Researcher: The target is RNA polymerase, sigma-24 subunit (ECF subfamily), from Actinomycetes.
Target sequence: MDRGTEDFAAFYERHRDPCFRAVLAGVGDRHLAEELTAEAFARAWGHWRKVAGHPAPAAWVVRTALNTHVSWWRRRRREVAWDAAAVGAGAGAGVQTSGHGPADDDATVVDLAIRTALRKLPKRQREVVVLRVFLDLDTRGTAAALGIAPGTVQAHLHRALKALRTELEETHEREEIKR
Starting binder, a 73-residue minibinder: MSSDELVWGILRLARRFINGPGSIPRMSPEERRELRSELEEFADGLSKSDSDWEQKWLPIVKRFISEIDEVDQ

Folding the sequences together gives this model.
Amino acid sequence: MDRGTEDFAAFYERHRDPCFRAVLAGVGDRHLAEELTAEAFARAWGHWRKVAGHPAPAAWVVRTALNTHVSWWRRRRREVAWDAAAVGAGAGAGVQTSGHGPADDDATVVDLAIRTALRKLPKRQREVVVLRVFLDLDTRGTAAALGIAPGTVQAHLHRALKALRTELEETHEREEIKR
Amino acid sequence: MSSDELVWGILRLARRFINGPGSIPRMSPEERRELRSELEEFADGLSKSDSDWEQKWLPIVKRFISEIDEVDQ
Repeated sequence: MDRGTEDFAAFYERHRDPCFRAVLAGVGDRHLAEELTAEAFARAWGHWRKVAGHPAPAAWVVRTALNTHVSWWRRRRREVAWDAAAVGAGAGAGVQTSGHGPADDDATVVDLAIRTALRKLPKRQREVVVLRVFLDLDTRGTAAALGIAPGTVQAHLHRALKALRTELEETHEREEIKR
Repeated sequence: MSSDELVWGILRLARRFINGPGSIPRMSPEERRELRSELEEFADGLSKSDSDWEQKWLPIVKRFISEIDEVDQ
């Protein structure tokens, strides 16, 4: 029995949030990540028979979103002469929320620290972290999604973890000083 | 536990919170159980770390564990 609509609906419900978080980690801009993720799922819907047979359908969605980002960048640069007014700051909009929910405050600190650190990684290292961690792919799945060798995935991951440690340490020191 | 494993733990924590919704009470019971198991492993790794900044994450992780336990009681 094969009904793409129900199969896709279950896939979407299960993977919507993980894919969005992975795309957000990869592009750094929340509004853009929402648009790219929505477009990628729409394309997965239109090609669902093919996508459902893919070894990693969620990776297909994330890769599609990241590739669409490159295409939209190129188009936007041509169509928008007013780049200062049309380009949102890549730095996150301030997340100014509740005062004293202890776990909520800590979750916000974790989110800001991680997004800051991920944005500083070289592109390929960031992509490897996005797929390996946020989409929970194994090395081979990540290699296939990015079109690189599995050994290259491991090398990128190793370097990314070292760089993230340094950035997380620096981010933690800044938050401590602001107290 | 290696320094790479501790950073991996921070990233796994972030996987659940990077969108900023963050609140443990909004998770399903299954999600909270999975998170609790991950946090226990992470706390164990942090407690064995020789790095000052990694040790500073330990209280935050323990507070998340406590909040899960409060919600699930």

Modeller: The structures and binding effects discussed here are all computed estimates, and only experiments could confirm them.

Researcher: The first candidate carries A14L. A14 sits on the binder's helix 1 and packs against I114 of the target. What does a larger nonpolar side chain do there?

Modeller: It is predicted to diminish binding, so the parent stays as it is. The model doesn't settle on a reliable pose for L14, which leaves no new contacts to read. A likely reason is size: leucine is much bulkier than alanine, and the space beside I114 may be too tight for it.

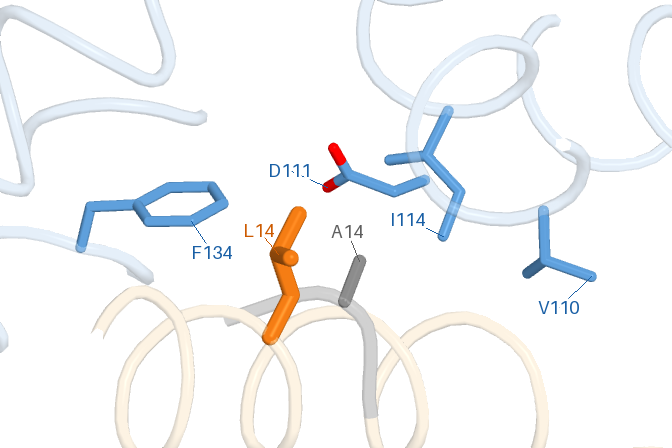
A14L beside V110, D111, I114 and F134 of the target, with the old side chain in gray, the new one in orange and target residues in blue. Each close-up shows one of several predicted models, with close polar atoms joined by dashes; the text counts only contacts that most of the models share.

Researcher: The next candidate has A14L again, now joined by a second substitution: A14L + F64N. F64 is on the binder's helix 4, where its ring lies against A103, D106 and A107 of the target.

Modeller: Predicted affinity falls again, and the parent is unchanged. Neither new side chain is placed reliably. A14L already lowers the prediction alone, so this pair can't show what F64N contributes. Swapping an aromatic ring for a small polar group would be expected to give up nonpolar contact, but that remains untested here.

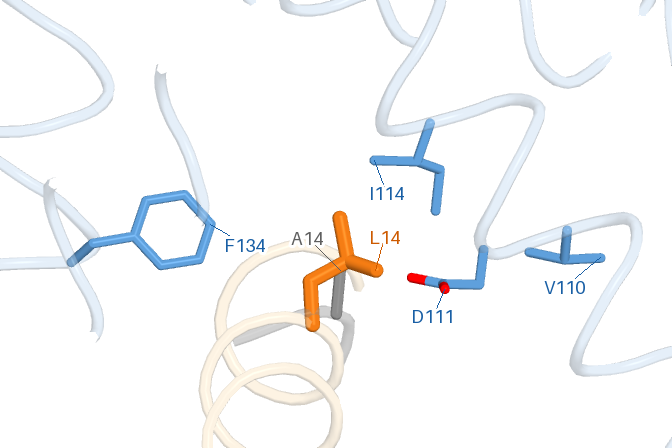
A14L, from the candidate that also carries F64N, near V110, D111, I114 and F134 of the target.

Researcher: Now D52N, at the start of the binder's helix 4. D52 makes no steady contact with the target.

Modeller: This substitution is predicted to boost binding, and N52 joins the parent. N52 has no steady contact of its own either, and N19 of the binder even loses a backbone H-bond to R30 of the target, so the contacts don't explain the gain. One possibility is charge: asparagine is neutral, and the neighbouring W53 lies against the target's acidic E169, a poor setting for another negative group.

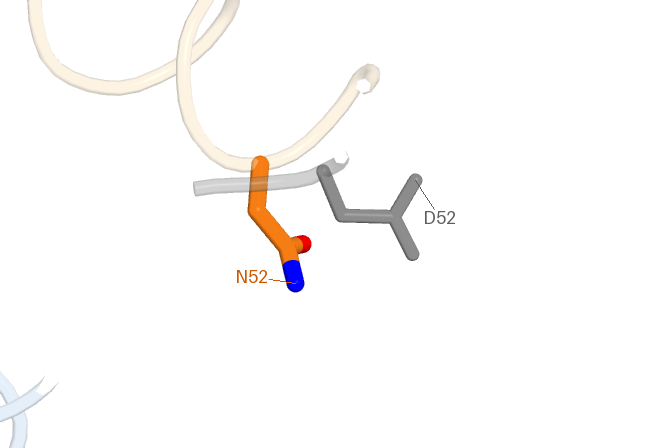
D52N on the binder, with no target residue close enough to be drawn.

Researcher: Next, L11F + F64M. L11, on helix 1, packs among I114, V129, V133 and L164 of the target. In the current parent, F64 packs on A107.

Modeller: Predicted affinity falls sharply, and neither substitution is kept. Again the model gives no dependable pose for the new side chains. The larger ring at 11 may not fit a pocket that leucine already fills, but the two changes come together, so the blame can't be divided.

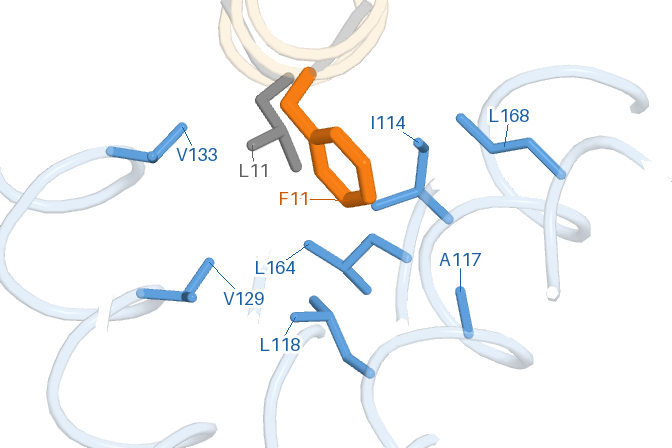
L11F, from the candidate with F64M, near I114, A117, L118, V129, V133, L164 and L168 of the target.

Researcher: What about W8F + N19S? W8, on helix 1, packs on V133, L157 and L161 of the target. N19, in the loop after that helix, only grazes R21, L24 and R30.

Modeller: Predicted binding is about level with the parent, which stays in place. F8 keeps the same three neighbours, and the backbone of S19 forms an H-bond to R30. Phenylalanine is smaller than tryptophan but still aromatic and nonpolar, which probably explains why so little changes at position 8.

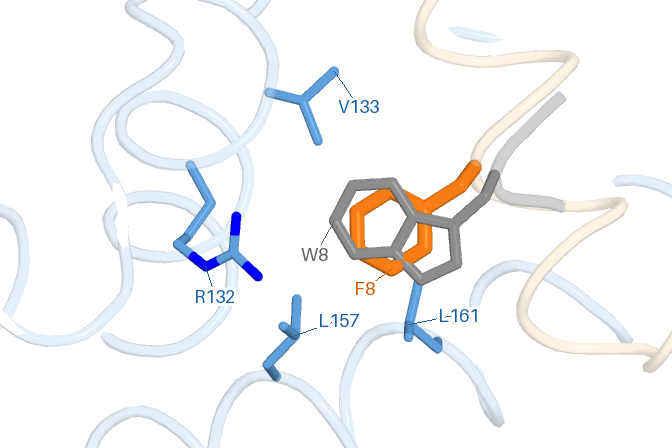
W8F, from the candidate with N19S, against R132, V133, L157 and L161 of the target.

Researcher: Then R63A. R63 is on helix 4, and its positive charge forms a salt bridge with D106 of the target.

Modeller: The prediction hardly moves, and R63 remains in the parent. A63 has only a glancing touch with A103 and D106, so the salt bridge is gone. Elsewhere, the backbone of G22 gains an H-bond to D104, while L11 loses its packing on V129. The inference is that this salt bridge adds little to the predicted affinity.

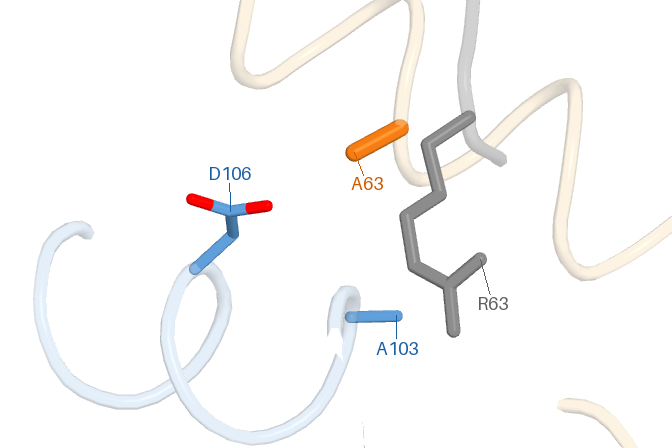
R63A facing A103 and D106 of the target.

Researcher: And R63K, which keeps the positive charge at that position?

Modeller: It too comes out roughly equal to the parent, so R63 stays. K63 just reaches D106 and doesn't hold the salt bridge that R63 makes. That fits the alanine result: the contact with D106 appears to be optional.

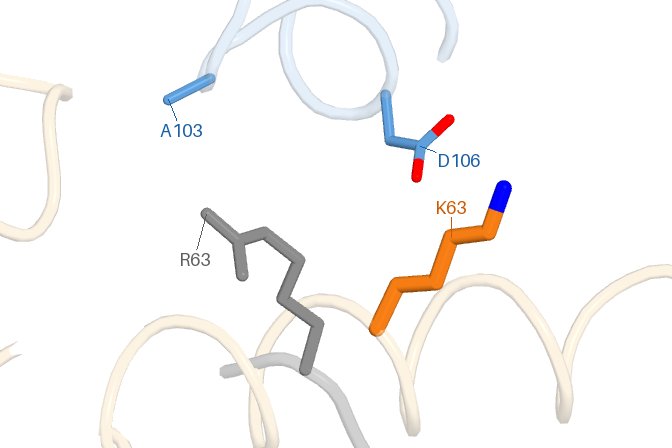
R63K facing A103 and D106 of the target.

Researcher: R15K swaps the same pair of residues on helix 1. The side chain of R15 forms an H-bond to the backbone of V133, packs on F134 and makes a salt bridge with D136, all on the target.

Modeller: Here predicted affinity rises, and K15 enters the parent. K15 keeps every one of those interactions, since lysine also carries a positive charge to pair with D136. The gain therefore isn't explained at position 15 itself. Other changes appear on helix 4 of the binder, where the side chain of W57 forms an H-bond to the backbone of L168 and E67 packs on A103, and either might contribute.

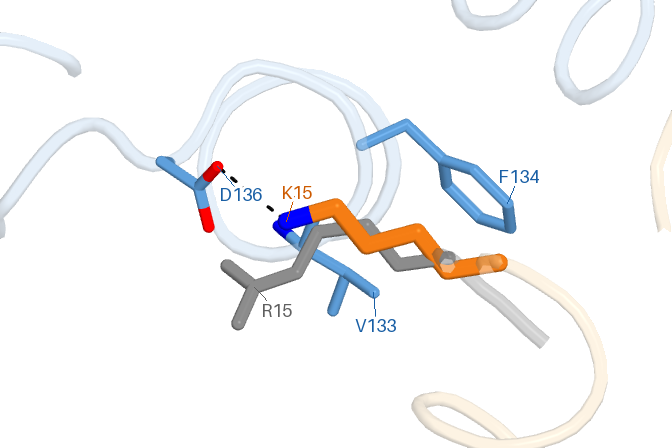
R15K beside V133, F134 and D136 of the target.

Researcher: The following candidate is W8L + I18L. W8 still packs on V133, L157 and L161. I18, in the loop after helix 1, lies against R21, L24, A25, R115 and F134 of the target.

Modeller: No real change is predicted, and the parent keeps W8 and I18. L8 holds on to L161 only, while L18 keeps most of its neighbours but loses R21. L11 also gains packing on F134. Both new residues are still nonpolar, which may be why the loss of the large ring at 8 costs so little.

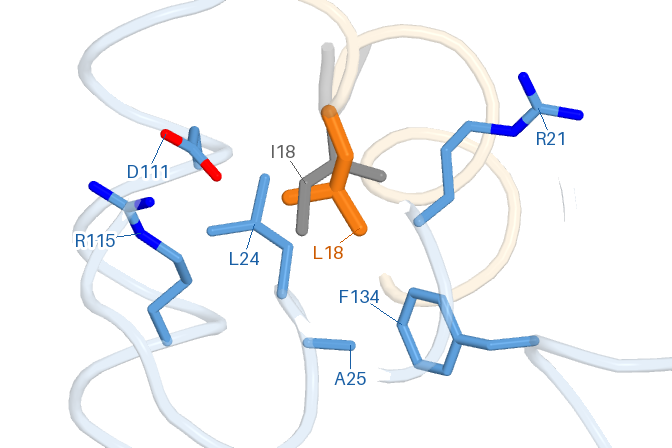
I18L, from the candidate with W8L, near R21, L24, A25, D111, R115 and F134 of the target.

Researcher: Now two neighbours on helix 1 change together, L13F + A14G. L13 packs on V110 of the target and A14 on I114.

Modeller: The pair is predicted to boost binding, and both substitutions carry forward. F13 still packs on V110, and G14 merely brushes V110 and I114. I18 picks up packing on I114, while L11 loses L164. The likely reason is that glycine leaves more room next to I114 as the larger F13 covers V110, though the two effects can't be separated.

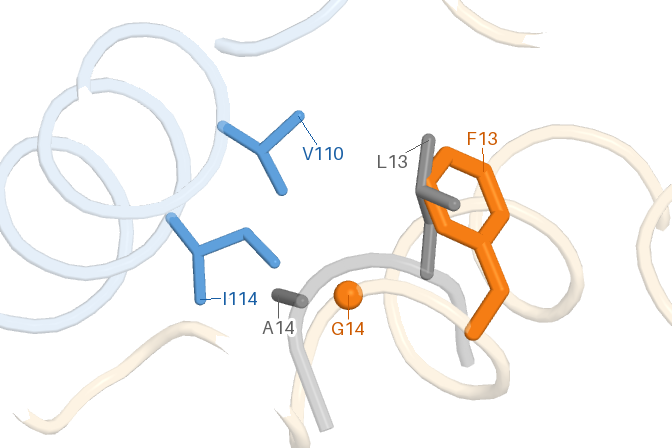
A14G and L13F beside V110 and I114 of the target.

Researcher: W8L comes back with a different partner: W8L + W57M. W8 now packs on R132, V133, L157 and L161. W57, on helix 4, packs on A113, and its side chain forms an H-bond to the backbone of L168.

Modeller: Predicted affinity rises, so L8 and M57 both join the parent. The binder's whole pose shifts. L8 packs on L161, M57 moves onto V110, D4 gains an H-bond to H158, and L11 regains L164. Some contacts are lost, including F17 on A107. Two smaller nonpolar side chains may let the helices settle differently, but the gain belongs to the pair.

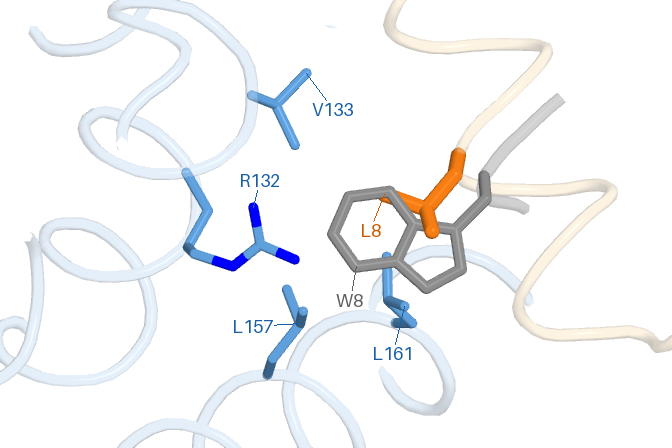
W8L, from the candidate with W57M, near R132, V133, L157 and L161 of the target.

Researcher: Next is V7E + N52T. V7, on helix 1, packs on L161, L164 and R165 of the target. N52 makes a backbone H-bond to E169.

Modeller: Binding is predicted to diminish strongly, and the parent is unchanged. E7 does form a salt bridge with R165, but it no longer packs on L164. T52 keeps the backbone H-bond and adds contacts with E169 and H172. So the new polar contacts don't rescue the candidate. A charged group beside L161 and L164 is the likelier problem, though the pairing leaves doubt.

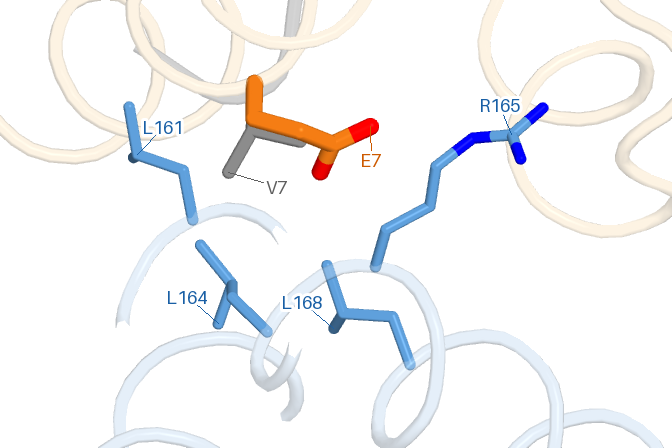
V7E, from the candidate with N52T, near L161, L164, R165 and L168 of the target.

Researcher: G14F puts a large ring where the parent has glycine, which only brushes V110 and I114.

Modeller: Predicted affinity falls steeply, and G14 stays. F14 packs on D111, I114, R115 and F134, yet L11 loses I114, I18 loses D111 and P21 loses A103. The ring probably makes its own contacts by pushing others aside, which agrees with the poor showing of leucine at this position.

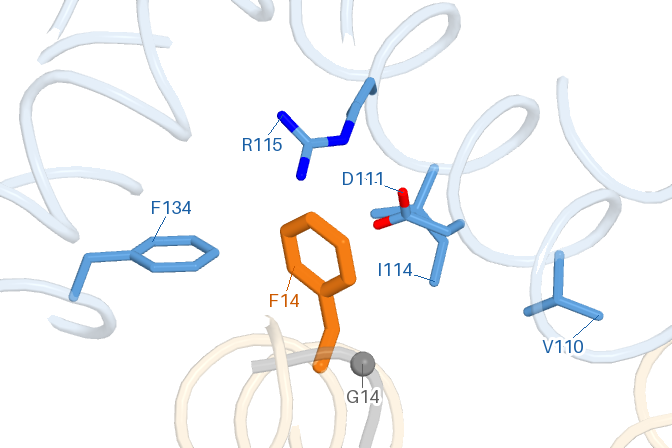
G14F among V110, D111, I114, R115 and F134 of the target.

Researcher: And S49E? S49 is in the loop before helix 4 and just touches R165 of the target.

Modeller: It is predicted to diminish binding, and S49 is retained. E49 touches R165 no more firmly than serine does, while D50 loses its salt bridge with R165 and S3 its packing there. An added negative charge might be expected to suit R165, but here it seems to disturb the acidic partner already in place.

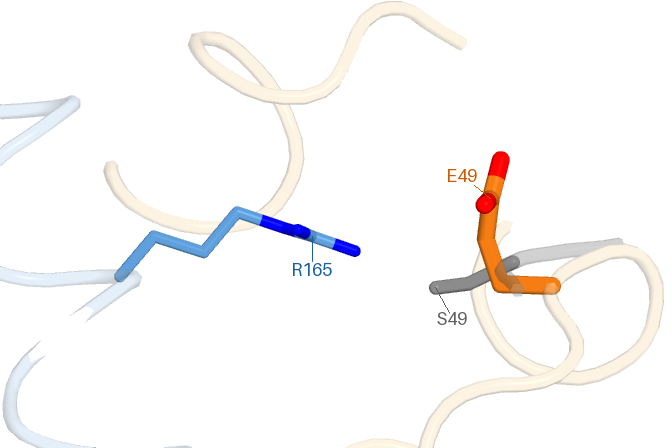
S49E near R165 of the target.

Researcher: I60R is next. I60, on helix 4, packs on D106 and V110 of the target.

Modeller: The prediction drops by a wide margin, and I60 stays. R60 packs on A107 instead and forms no salt bridge with D106. On helix 1, V7 and L11 both lose L164, and I10 loses I114. A long charged side chain is probably a poor replacement for a nonpolar one beside V110.

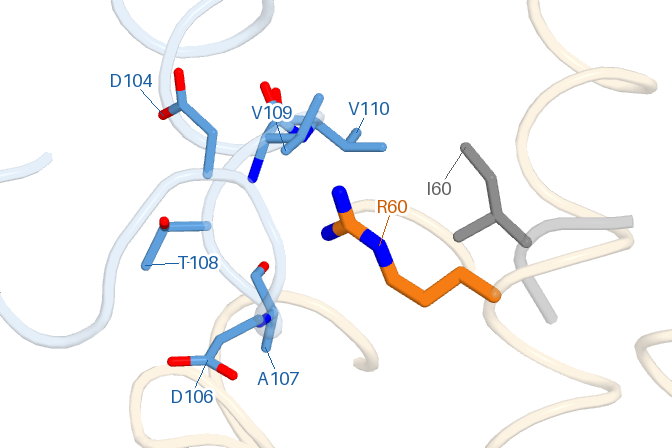
I60R near D104, D106, A107, T108, V109 and V110 of the target.

Researcher: The next candidate is S3N + E67M. S3, near the start of helix 1, packs on R165 of the target, and E67, towards the end of helix 4, packs on A103.

Modeller: Predicted binding stays about where it was, and so does the parent. N3 adds an H-bond to R165, and M67 still packs on A103. I10 gains L168 while I60 loses V110. Methionine is long enough to keep the contact with A103 without a charge, which may be why the exchange is tolerated.

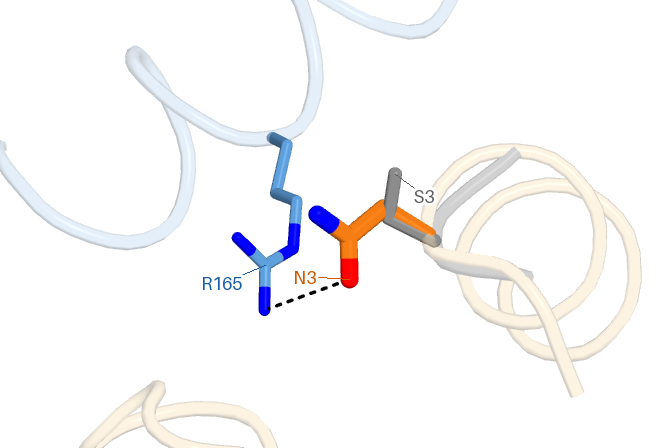
S3N, from the candidate with E67M, beside R165 of the target.

Researcher: Position 60 changes again with I60Q, which is polar but uncharged.

Modeller: Predicted affinity again falls a long way, and I60 is kept. Q60 has no steady contact with the target, and V7, I18 and P21 each lose a partner elsewhere. Since a neutral side chain does as badly as a charged one, polarity itself looks like the likely fault.

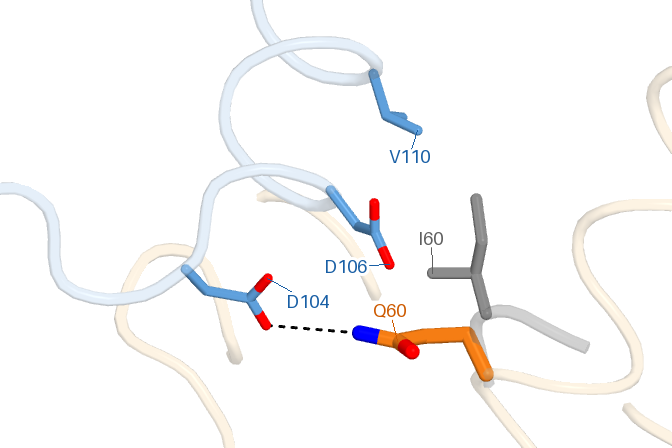
I60Q near D104, D106 and V110 of the target.

Researcher: Then E67D, which shortens the side chain but keeps its negative charge. E67 packs on A103.

Modeller: This one is predicted to diminish binding, so E67 remains. D67 scarcely reaches A103, and I60 loses its packing on V110. The shorter side chain is the probable reason.

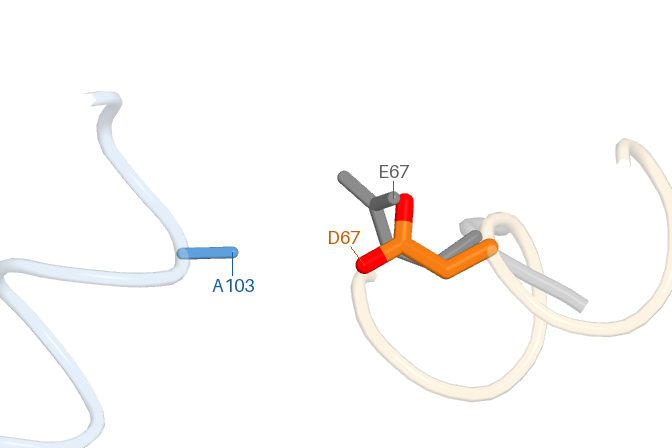
E67D beside A103 of the target.

Researcher: Which design stands at the end, and how does it compare with the start?

Modeller: It is the parent carrying D52N, R15K, L13F, A14G, W8L and W57M, and its predicted affinity is far above that of the starting design.
Final binder: MSSDELVLGILRFGKRFINGPGSIPRMSPEERRELRSELEEFADGLSKSDSNWEQKMLPIVKRFISEIDEVDQ

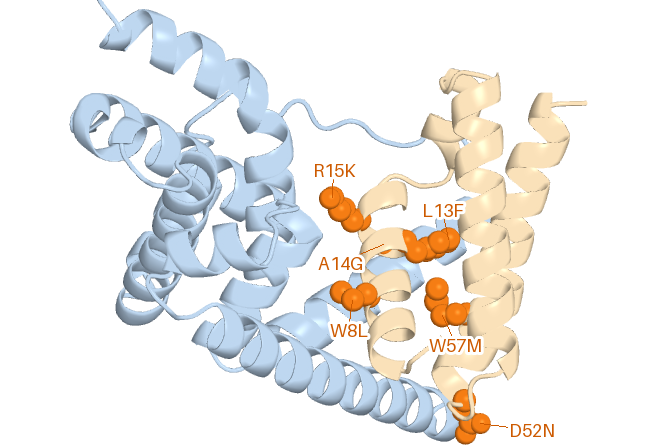
The whole final complex, with the target in pale blue, the binder in pale orange and the side chains that differ from the start as orange spheres.

Researcher: What, then, does this target want from a binder?

Modeller: The predictions favor a nonpolar face on helix 1, with V7, L8, I10 and L11 set against I114, V133, L161 and L164 of the target. Position 8 doesn't need an aromatic ring. Position 14 should stay very small: leucine and phenylalanine both do badly there, while glycine does well alongside F13. Position 15 suits a positive charge facing D136, with lysine predicted better than arginine.

On helix 4, position 60 needs a nonpolar side chain near V110, as arginine and glutamine both cost a great deal. Position 67 needs enough length to pack on A103, and M57 is favored together with L8. The salt bridge from R63 to D106 looks dispensable. Near E169, N52 is preferred to aspartate.

What to avoid is bulk at 14, polar groups at 60 and an extra acid at 49. Glutamate at 7 and phenylalanine at 11 also look risky, but each was seen only with a second substitution, so those warnings are weaker.